Mutations in a minibinder against translation initiation factor IF-3

The target was translation initiation factor IF-3 from a Clostridiales bacterium.

Target sequence: MINEQIRVPQVRLVGSQGEALGIMSLSDARAKADEEGLDLVLLSPNAVPPVCKIMDYGKHKFDTIKKEKEAKKKQKVSEVKGMQLSMNIADNDMQFKAKNVRKFLTNGDKVKVSLRMFGRQLANPQMGLPIMQKFYEMLSDVCELTSKPEINGRQIVMVLSPKNTK

Starting binder sequence: SDEFEGLDEEDLEYMATDAANSIKLIAAELGYTAEVIPFPGRRRLYIEDENGNELVRLRFENSEPEPIIALRRELMALYEEAERRQ

In silico complex, binder last:
């Protein structure tokens, strides 16, 4: 629980550098976090009073995700990756995305490729099929088209699978 | 014409996800780590270099489409950096 999600009358506040700031009202604790441009985070909801800390919660989540990705690299896990295209995709952007999908496929991952249509594009949804076909053709040396491009409401979806799947 | 006109929440989330994923991929190509962290009603972008030094820290508190536009601006900056390294 962070910031406005915290609903207690008083907190024991720990500062961003770990310093003890004492017991204060929730509104005073929020004001202190706002002064630093940081978040108020509830650490110990069951303490009396509950314990909060001033920190960059987004940075905390970033560090957690980074650590989890490093641990995940040590395990050989096949996944289904996602890749999004657009009707207005520029050629160099398409090449960049194809390069990354090639990496996923050569690592043994399946890739779900989707193209969402917006506004007037929905009047001619079949116009997206050549884009999906072109993208597949850029990758046909390393994949099989296990689900052909299919229009589903506002999206066109296809699935690419590695050729060397056992 | 305005590309955001008439879009619903799912359309905007799709566009934000596309931008965020592209940022993460091009950052990785440059040796960086990037994440777009969701918060209730907002997003934050963090980019660090290979040594853990902070390169970008952005807090998107405005309603859509401003966060999507800001993410795309950062994406273009990363593309330009990749071009300069070649």
């Amino acid at each position: 629980m962070i910031n406005e999600q915290i609903r207690v009358p008083q907190v024991r506040l720990v500062g961003s550098q770990g310093e003890a700031l004492g017991i204060m009202s929730l509104s005073d604790a929020r004001a202190k976090a706002d002064e630093e441009g940081l978040d108020l985070v509830l650490l110990s909801p069951n303490a009396v009073p509950p314990v909060c800390k001033i920190m960059d919660y987004g940075k905390h989540k970033f560090d957690t995700i980074k650590k989890e990705k490093e641990a995940k690299k040590k395990q050989k896990v096949s996944e289904v990756k996602g890749m999004q295209l657009s009707m207005n995709i520029a050629d160099n952007d398409m090449q960049f995305k194809a390069k990354n999908v090639r990496k996923f496929l050569t690592n043994g991952d399946k890739v779900k490729v989707s193209l969402r249509m917006f506004g007037r594009q929905l009047a001619n949804p079949q116009m997206g099929l050549p884009i999906m076909q072109k993208f597949y053709e850029m990758l046909s040396d390393v994949c099989e088209l296990t689900s052909k491009p299919e229009i589903n409401g506002r999206q066109i979806v296809m699935v690419l699978s590695p050729k060397n799947t056992k | 014409s305005d590309e955001f006109e008439g879009l619903d929440e799912e359309d905007l989330e799709y566009m934000a996800t596309d931008a965020a994923n592209s940022i993460k991929l091009i950052a990785a190509e440059l040796g960086y780590t990037a994440e777009v962290i969701p918060f209730p009603g907002r997003r934050r972008l963090y980019i660090e270099d290979e040594n853990g030094n902070e390169l970008v820290r952005l807090r998107f508190e405005n309603s859509e489409p401003e966060p999507i536009i800001a993410l795309r601006r950062e994406l273009m900056a990363l593309y330009e950096e990749a071009e300069r390294r070649q």

All structures and binding outcomes described here were computed, not measured.

Trial 1 introduced E10Y and A34W into the binder. E10, on helix 1, had formed a salt bridge with target R116, while A34, on strand 1, had grazed target F62. The variant was predicted to perform far worse than the starting design and was dropped. It could not be placed reliably on the target, so its contacts offered no explanation. Lost charge pairing and crowding by the tryptophan were both plausible.

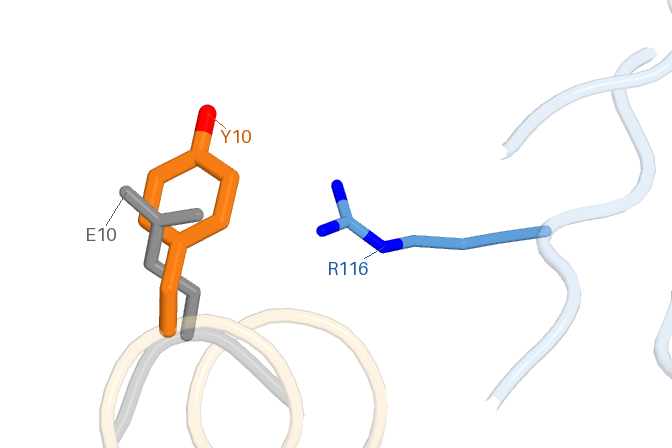
E10Y is shown beside target R116, with the old side chain gray, the new one orange and the target blue. Here and below, any dashes link polar atoms that lie close in one sampled model; only those that persist from model to model count as bonds in the text.

Trial 2 paired E10Q, again at the partner of target R116, with E48D. On strand 2, E48 had bridged target K59 and K66 and rested on F62, close to the like-charged D63. The computed verdict was impaired binding, and neither mutation was kept. D48 retained those contacts, whereas the neutral Q10 hardly reached R116. That suggested the missing salt bridge was the cost, although the shorter aspartate could have contributed.

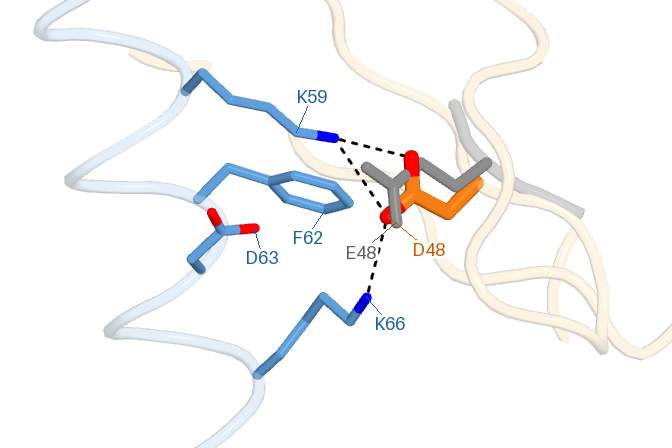
E48D is shown with target K59, F62, D63 and K66.

Trial 3 made E29I on helix 1, removing a glutamate paired with target K99. The modelled grip stayed about the same, so E29 remained. The isoleucine and binder M76 both settled against target F96, binder R72 paired with target D93, and binder Y79 moved its hydrogen bond from D93 to K99. These gains probably offset the lost salt bridge.

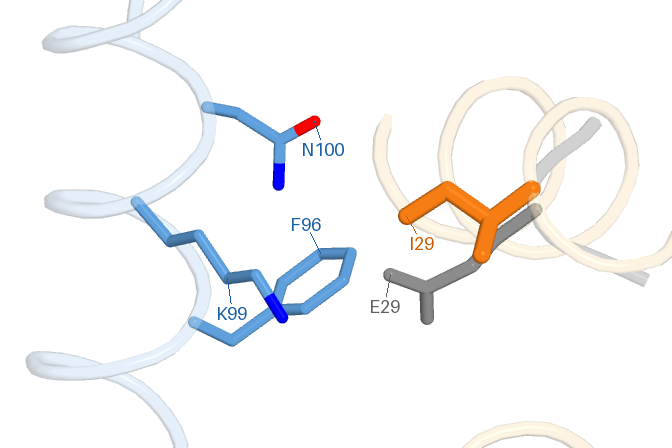
E29I is shown with target F96, K99 and N100.

Trial 4 combined I37L on strand 1 with P40E in the following loop. I37 had leaned on target K61, and P40 had brushed target Q5. In the prediction, the pair appeared to compromise binding, and it was discarded. L37 added packing with target F62 and I65. E40 touched target I2 and hydrogen-bonded to N3, but lay near the target's E4. That repulsion, or the loss of proline's rigidity, may have outweighed the additions.

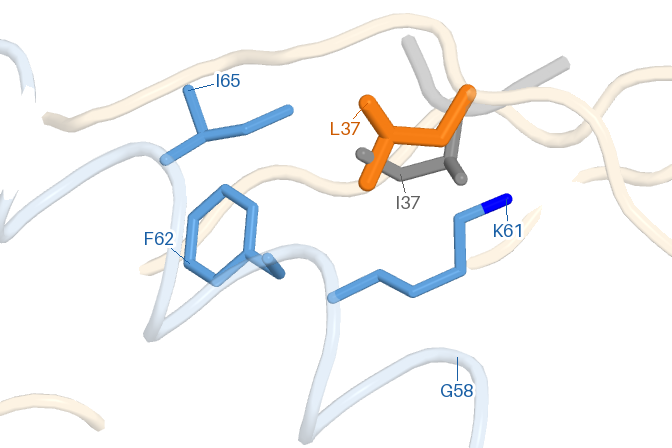
I37L is shown with target G58, K61, F62 and I65.

Trial 5 put T33D on strand 1, where threonine had lain against target F62 and K66. The predicted interaction was essentially unaffected, and T33 stayed. Aspartate kept both contacts and added a salt bridge to K66, while binder Y79 lost its hydrogen bond to target D93. The gain and loss may have cancelled.

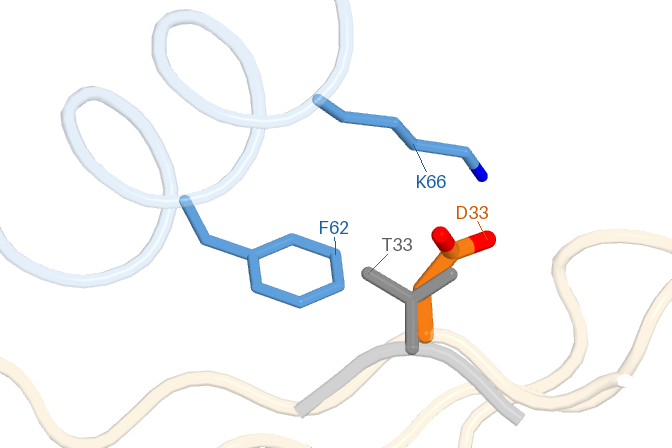
T33D is shown with target F62 and K66.

Trial 6 changed helix 1 with T17Y and I26A, at residues that had packed against target Q84 and F96, respectively. The variant was computed to perform on par with the best design so far, still the starting one, and was not adopted. Y17 only skimmed Q84, and A26 made no lasting contact. Binder L25 left F96 for target M83, binder N21 hydrogen-bonded to Q84, and binder E10 paired with target R154, which perhaps compensated.

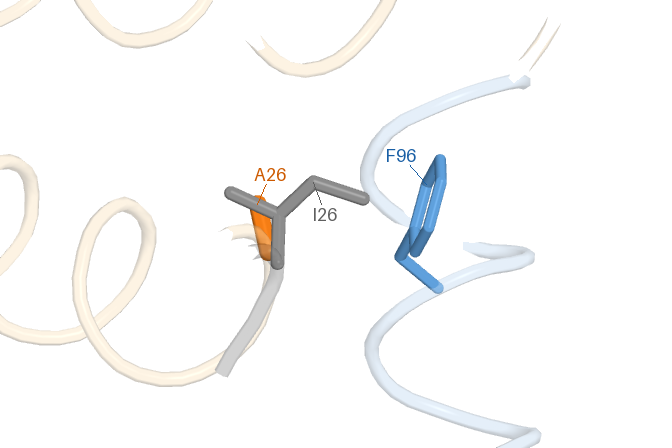
I26A is shown with target F96.

Trial 7 brought M15E and D18N to helix 1. M15 had rested on target F118, while D18 had touched target Q84 and formed a salt bridge with K97. The prediction was for impaired binding, and both were dropped. E15 still met F118, but binder Y14 lost that contact, and N18 held K97 by a hydrogen bond alone. Despite new hydrogen bonds nearby, losing the charge pair or putting a carboxylate against an aromatic ring probably hurt.

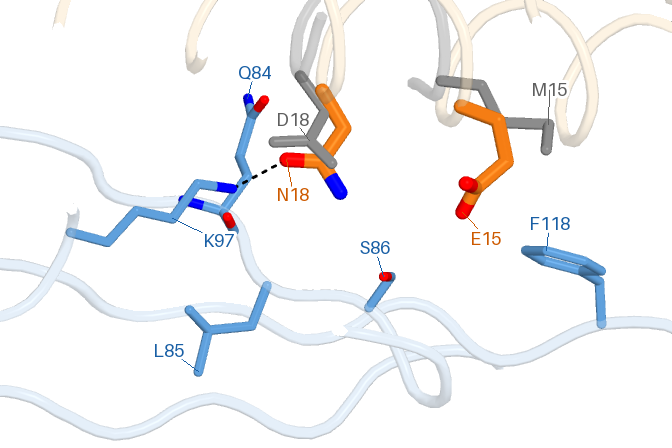
D18N and M15E are shown with target Q84, K97 and F118.

Trial 8 altered strand 3 by R57H, replacing an arginine paired with target D56. The predicted hold was about as before, and R57 was retained. The shorter, mostly neutral histidine scarcely reached D56, suggesting that this salt bridge contributed little.

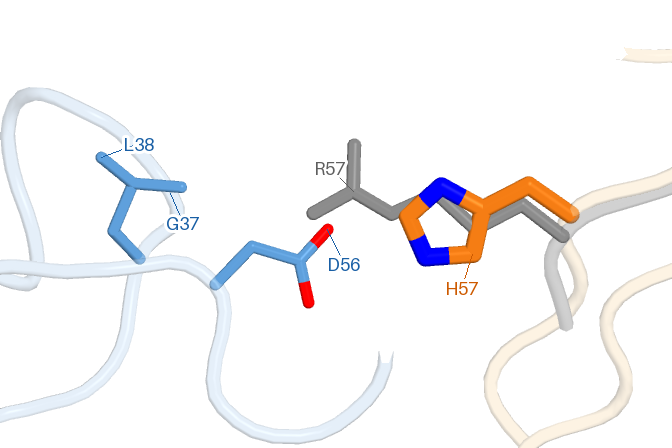
R57H is shown with target G37, L38 and D56.

Trial 9 combined I26P and E48L. I26 had contacted target F96, and E48 had lain on target F62 while bridging K59 and K66. By the calculation, the pair appeared to compromise binding severely, and it was rejected. No reliable complex emerged to show why. Proline could have disrupted helix 1, and leucine could not pair with the lysines, but the two effects were not separated.

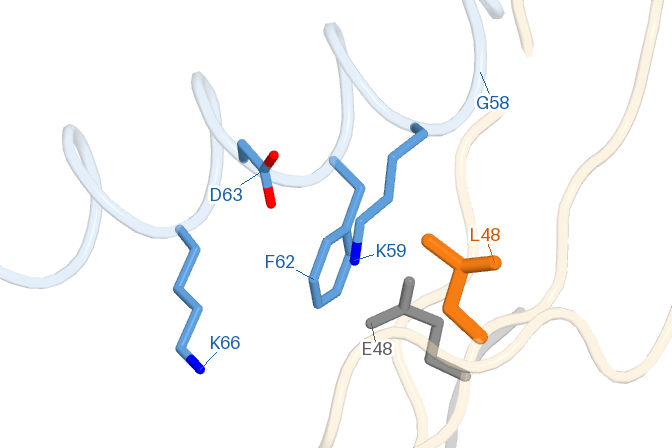
E48L is shown with target K59, F62, D63 and K66.

Trial 10 made N21Q on helix 1, where asparagine had only grazed target Q84. The predicted interaction was favoured, and this became the best design so far. Q21 hydrogen-bonded to the backbone of target G82 and packed against M83, although binder Y79 lost its bond to target D93. The extra methylene apparently let the amide reach the main chain of the target strand.

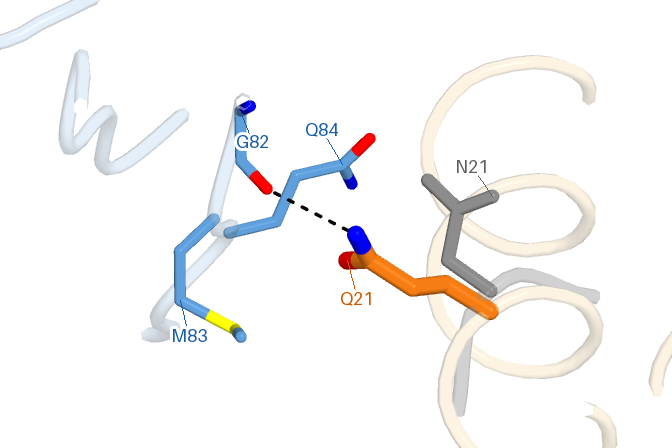
N21Q is shown with target G82, M83 and Q84.

Trial 11 added Y14F and F39P to the N21Q design. Y14, on helix 1, had packed against target Q84, R116 and F118, with a backbone hydrogen bond to Q84 and further bonds to the main chain of L85, S114 and R116. F39, on strand 1, had covered target I2, Y57 and G58. The variant was predicted to perform far worse than the best design so far and was dropped. F14 kept the packing but lost the hydrogen bonds, and P39 had no stable contact. Either loss could have mattered, as could distortion of the strand by proline.

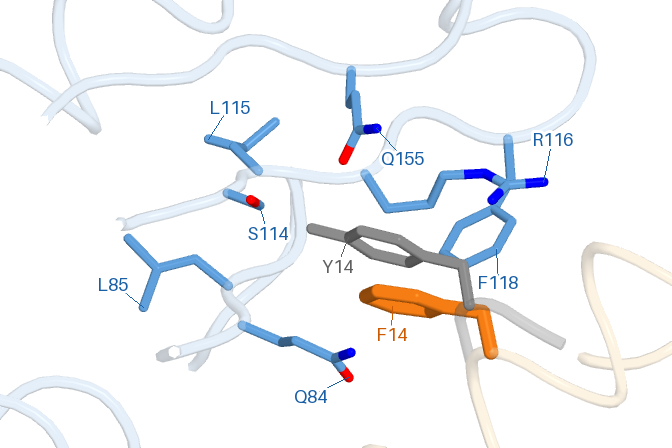
Y14F is shown with target Q84, L85, S114, R116 and F118.

Trial 12 exchanged acids through D18E and E35D. D18 had engaged target Q84 and K97, while E35, on strand 1, had lain across target F62 and I65 and paired with K69. The computed verdict was impairment, so neither was kept. Both salt bridges survived, and the only evident loss was D35's packing against I65. Side-chain length therefore seemed to matter at one or both positions.

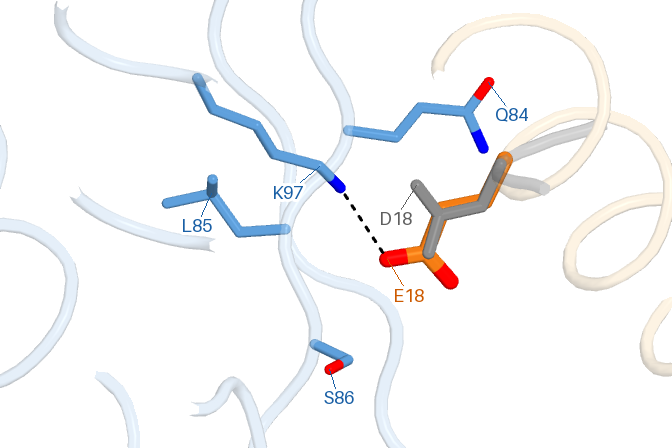
D18E is shown with target Q84, L85, S86 and K97.

Trial 13 altered the binder by Y14W and R44Y. Y14 had combined its hydrogen bonds with packing against target Q84, R116 and F118, and R44, on strand 2, had bridged target D39 and D56. The modelled grip tightened, and both mutations joined N21Q in the best design so far. W14 kept the backbone bond to Q84 and the old packing, and traded the other hydrogen bonds for packing against target S114, L115 and Q155. Y44 made no persistent contact. Elsewhere, binder R72 paired with target D93 and binder E29 met target F96, though binder K24 approached the like-charged target K69. The broader indole ring was a plausible source of the gain, but neither mutation was tested alone.

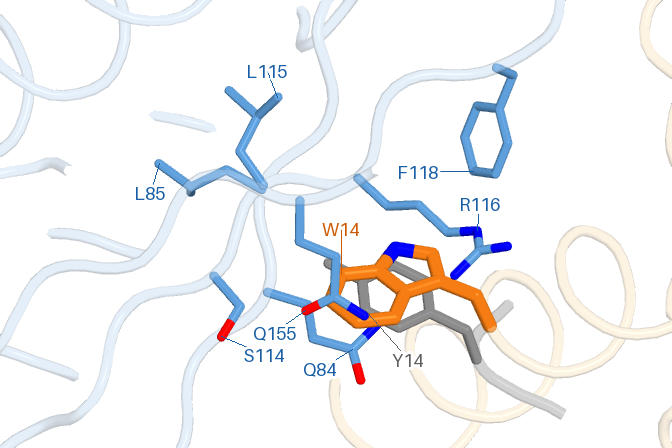
Y14W is shown with target Q84, S114, L115, R116, F118 and Q155.

Trial 14 placed R72H and M76F on helix 2, where R72 had paired with target D93 and M76 had touched target F96. The pair appeared neutral in the prediction and was not carried forward. H72 lost the salt bridge, while F76 covered target N92 as well as F96, perhaps an even trade. Binder W14 also lost its backbone bond to target Q84 and its packing with S114 and L115, but gained another bond to Q84 and contact with L85.

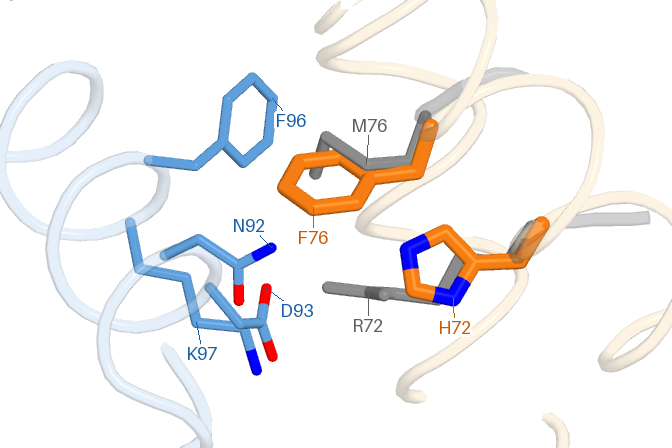
M76F and R72H are shown with target N92, D93, F96 and K97.

Trial 15 made M15L on helix 1, where methionine by then only brushed target F118. The computed interaction was largely unaffected, and M15 stayed. Leucine packed against F118, but binder E48 lost its salt bridge to target K66, possibly cancelling a small hydrophobic gain.

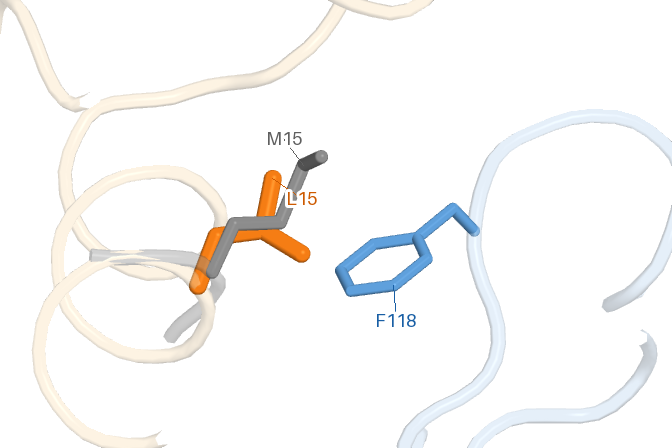
M15L is shown with target F118.

Trial 16 combined E10M and P40L. E10 had paired with target R116, and the loop residue P40 had rested on target I2 and Q5. The variant was predicted to perform worse than the best design so far and was discarded. M10 hardly reached R116, L40 kept only Q5, and several contacts shifted elsewhere. Every replacement of E10 or P40 had accompanied a poorer prediction, suggesting roles for the charge and the rigid loop, though each came with a second mutation.

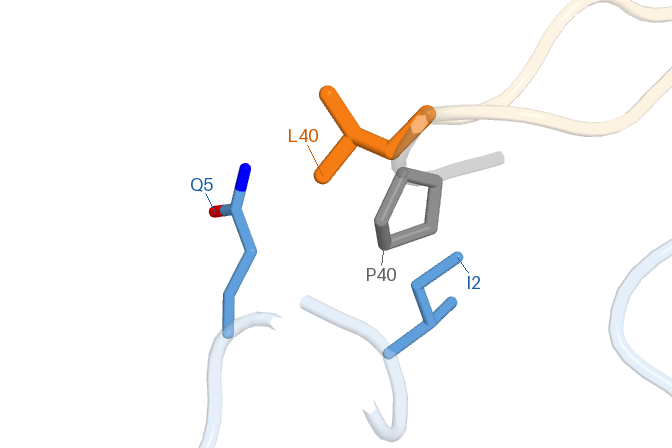
P40L is shown with target I2 and Q5.

Trial 17 introduced Q21W on helix 1, where glutamine had hydrogen-bonded to the backbone of target G82. The computed verdict was a large impairment, and Q21 was retained. W21 kept that bond and packed against target G82 and F104, but binder W14 lost its backbone bond to target Q84 and its packing with S114 and L115. The bulky ring may have shifted the helix. Similar W14 losses had been tolerated in trial 14, albeit with replacement contacts, so this was only a partial explanation.

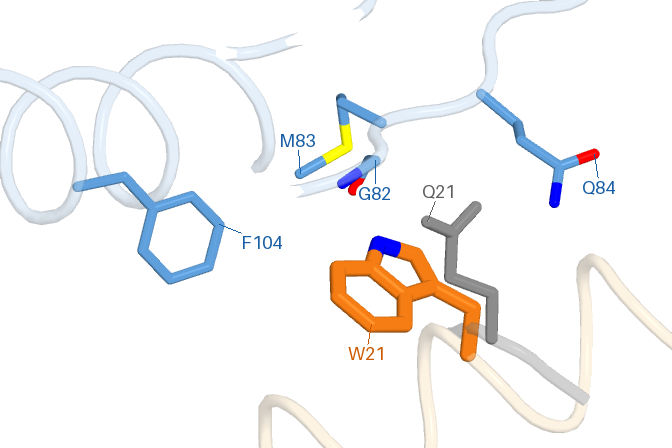
Q21W is shown with target G82, M83, Q84 and F104.

Trial 18 altered helix 1 by M15I and Q21Y, replacing the methionine that skimmed target F118 and the glutamine bonded to target G82. The predicted grip remained about the same, and neither was adopted. I15 packed against F118, while Y21 kept the G82 bond and contacted target M83. Binder W14 lost only target L115, so tyrosine seemed easier to accommodate than tryptophan, though I15 may have compensated.

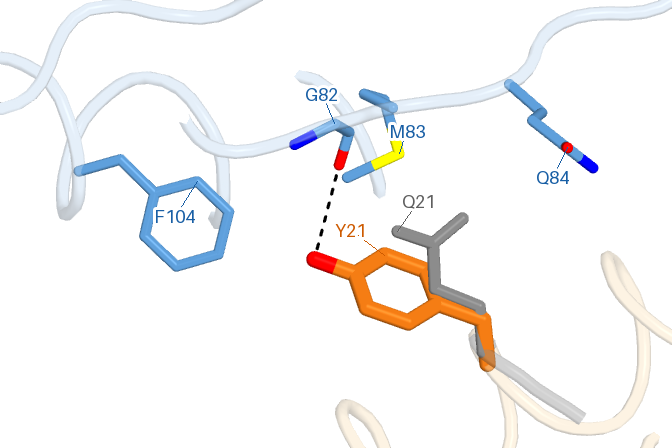
Q21Y is shown with target G82, M83, Q84 and F104.

The best design overall was that of trial 13, carrying Y14W, N21Q and R44Y. Its interface was modelled with confidence, and it was predicted to bind far better than the starting design.

Final binder sequence: SDEFEGLDEEDLEWMATDAAQSIKLIAAELGYTAEVIPFPGRRYLYIEDENGNELVRLRFENSEPEPIIALRRELMALYEEAERRQ

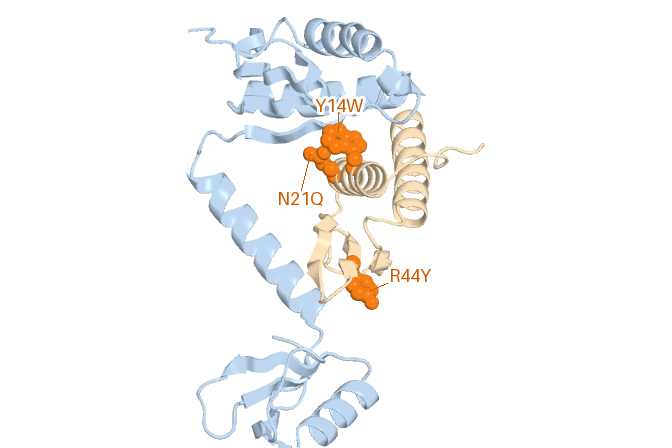
The whole final complex is shown with the target pale blue, the binder pale orange and the mutated side chains as orange spheres.

The predictions favoured a binder that laid helix 1 against the target segments around Q84 and R116. At binder position 14 they favoured a large aromatic residue, with tryptophan doing best alongside R44Y. At position 21 they favoured a side chain long enough to hydrogen-bond to the backbone of target G82: glutamine helped, tyrosine was tolerated alongside M15I, and tryptophan was strongly disfavoured.

Around these positions, the favoured design met the target's basic residues with acids. Binder D8, E10 and D11 faced target R116 and R154, binder D18 faced K97, binder E35 faced K69, and binder E48 faced K59 and K66. Nonpolar packing came from binder F39 and P40 near target I2, and from binder L25, I26, M76 and Y79 around target F96, although several of these acidic and nonpolar positions were never varied. The salt bridges of binder E29, R44, R57 and R72 appeared dispensable. On the evidence of paired mutations, the predictions argued against removing the charge at binder positions 10, 18 or 48, changing the acid lengths at 18 and 35 together, replacing P40, or putting proline into helix 1 or strand 1.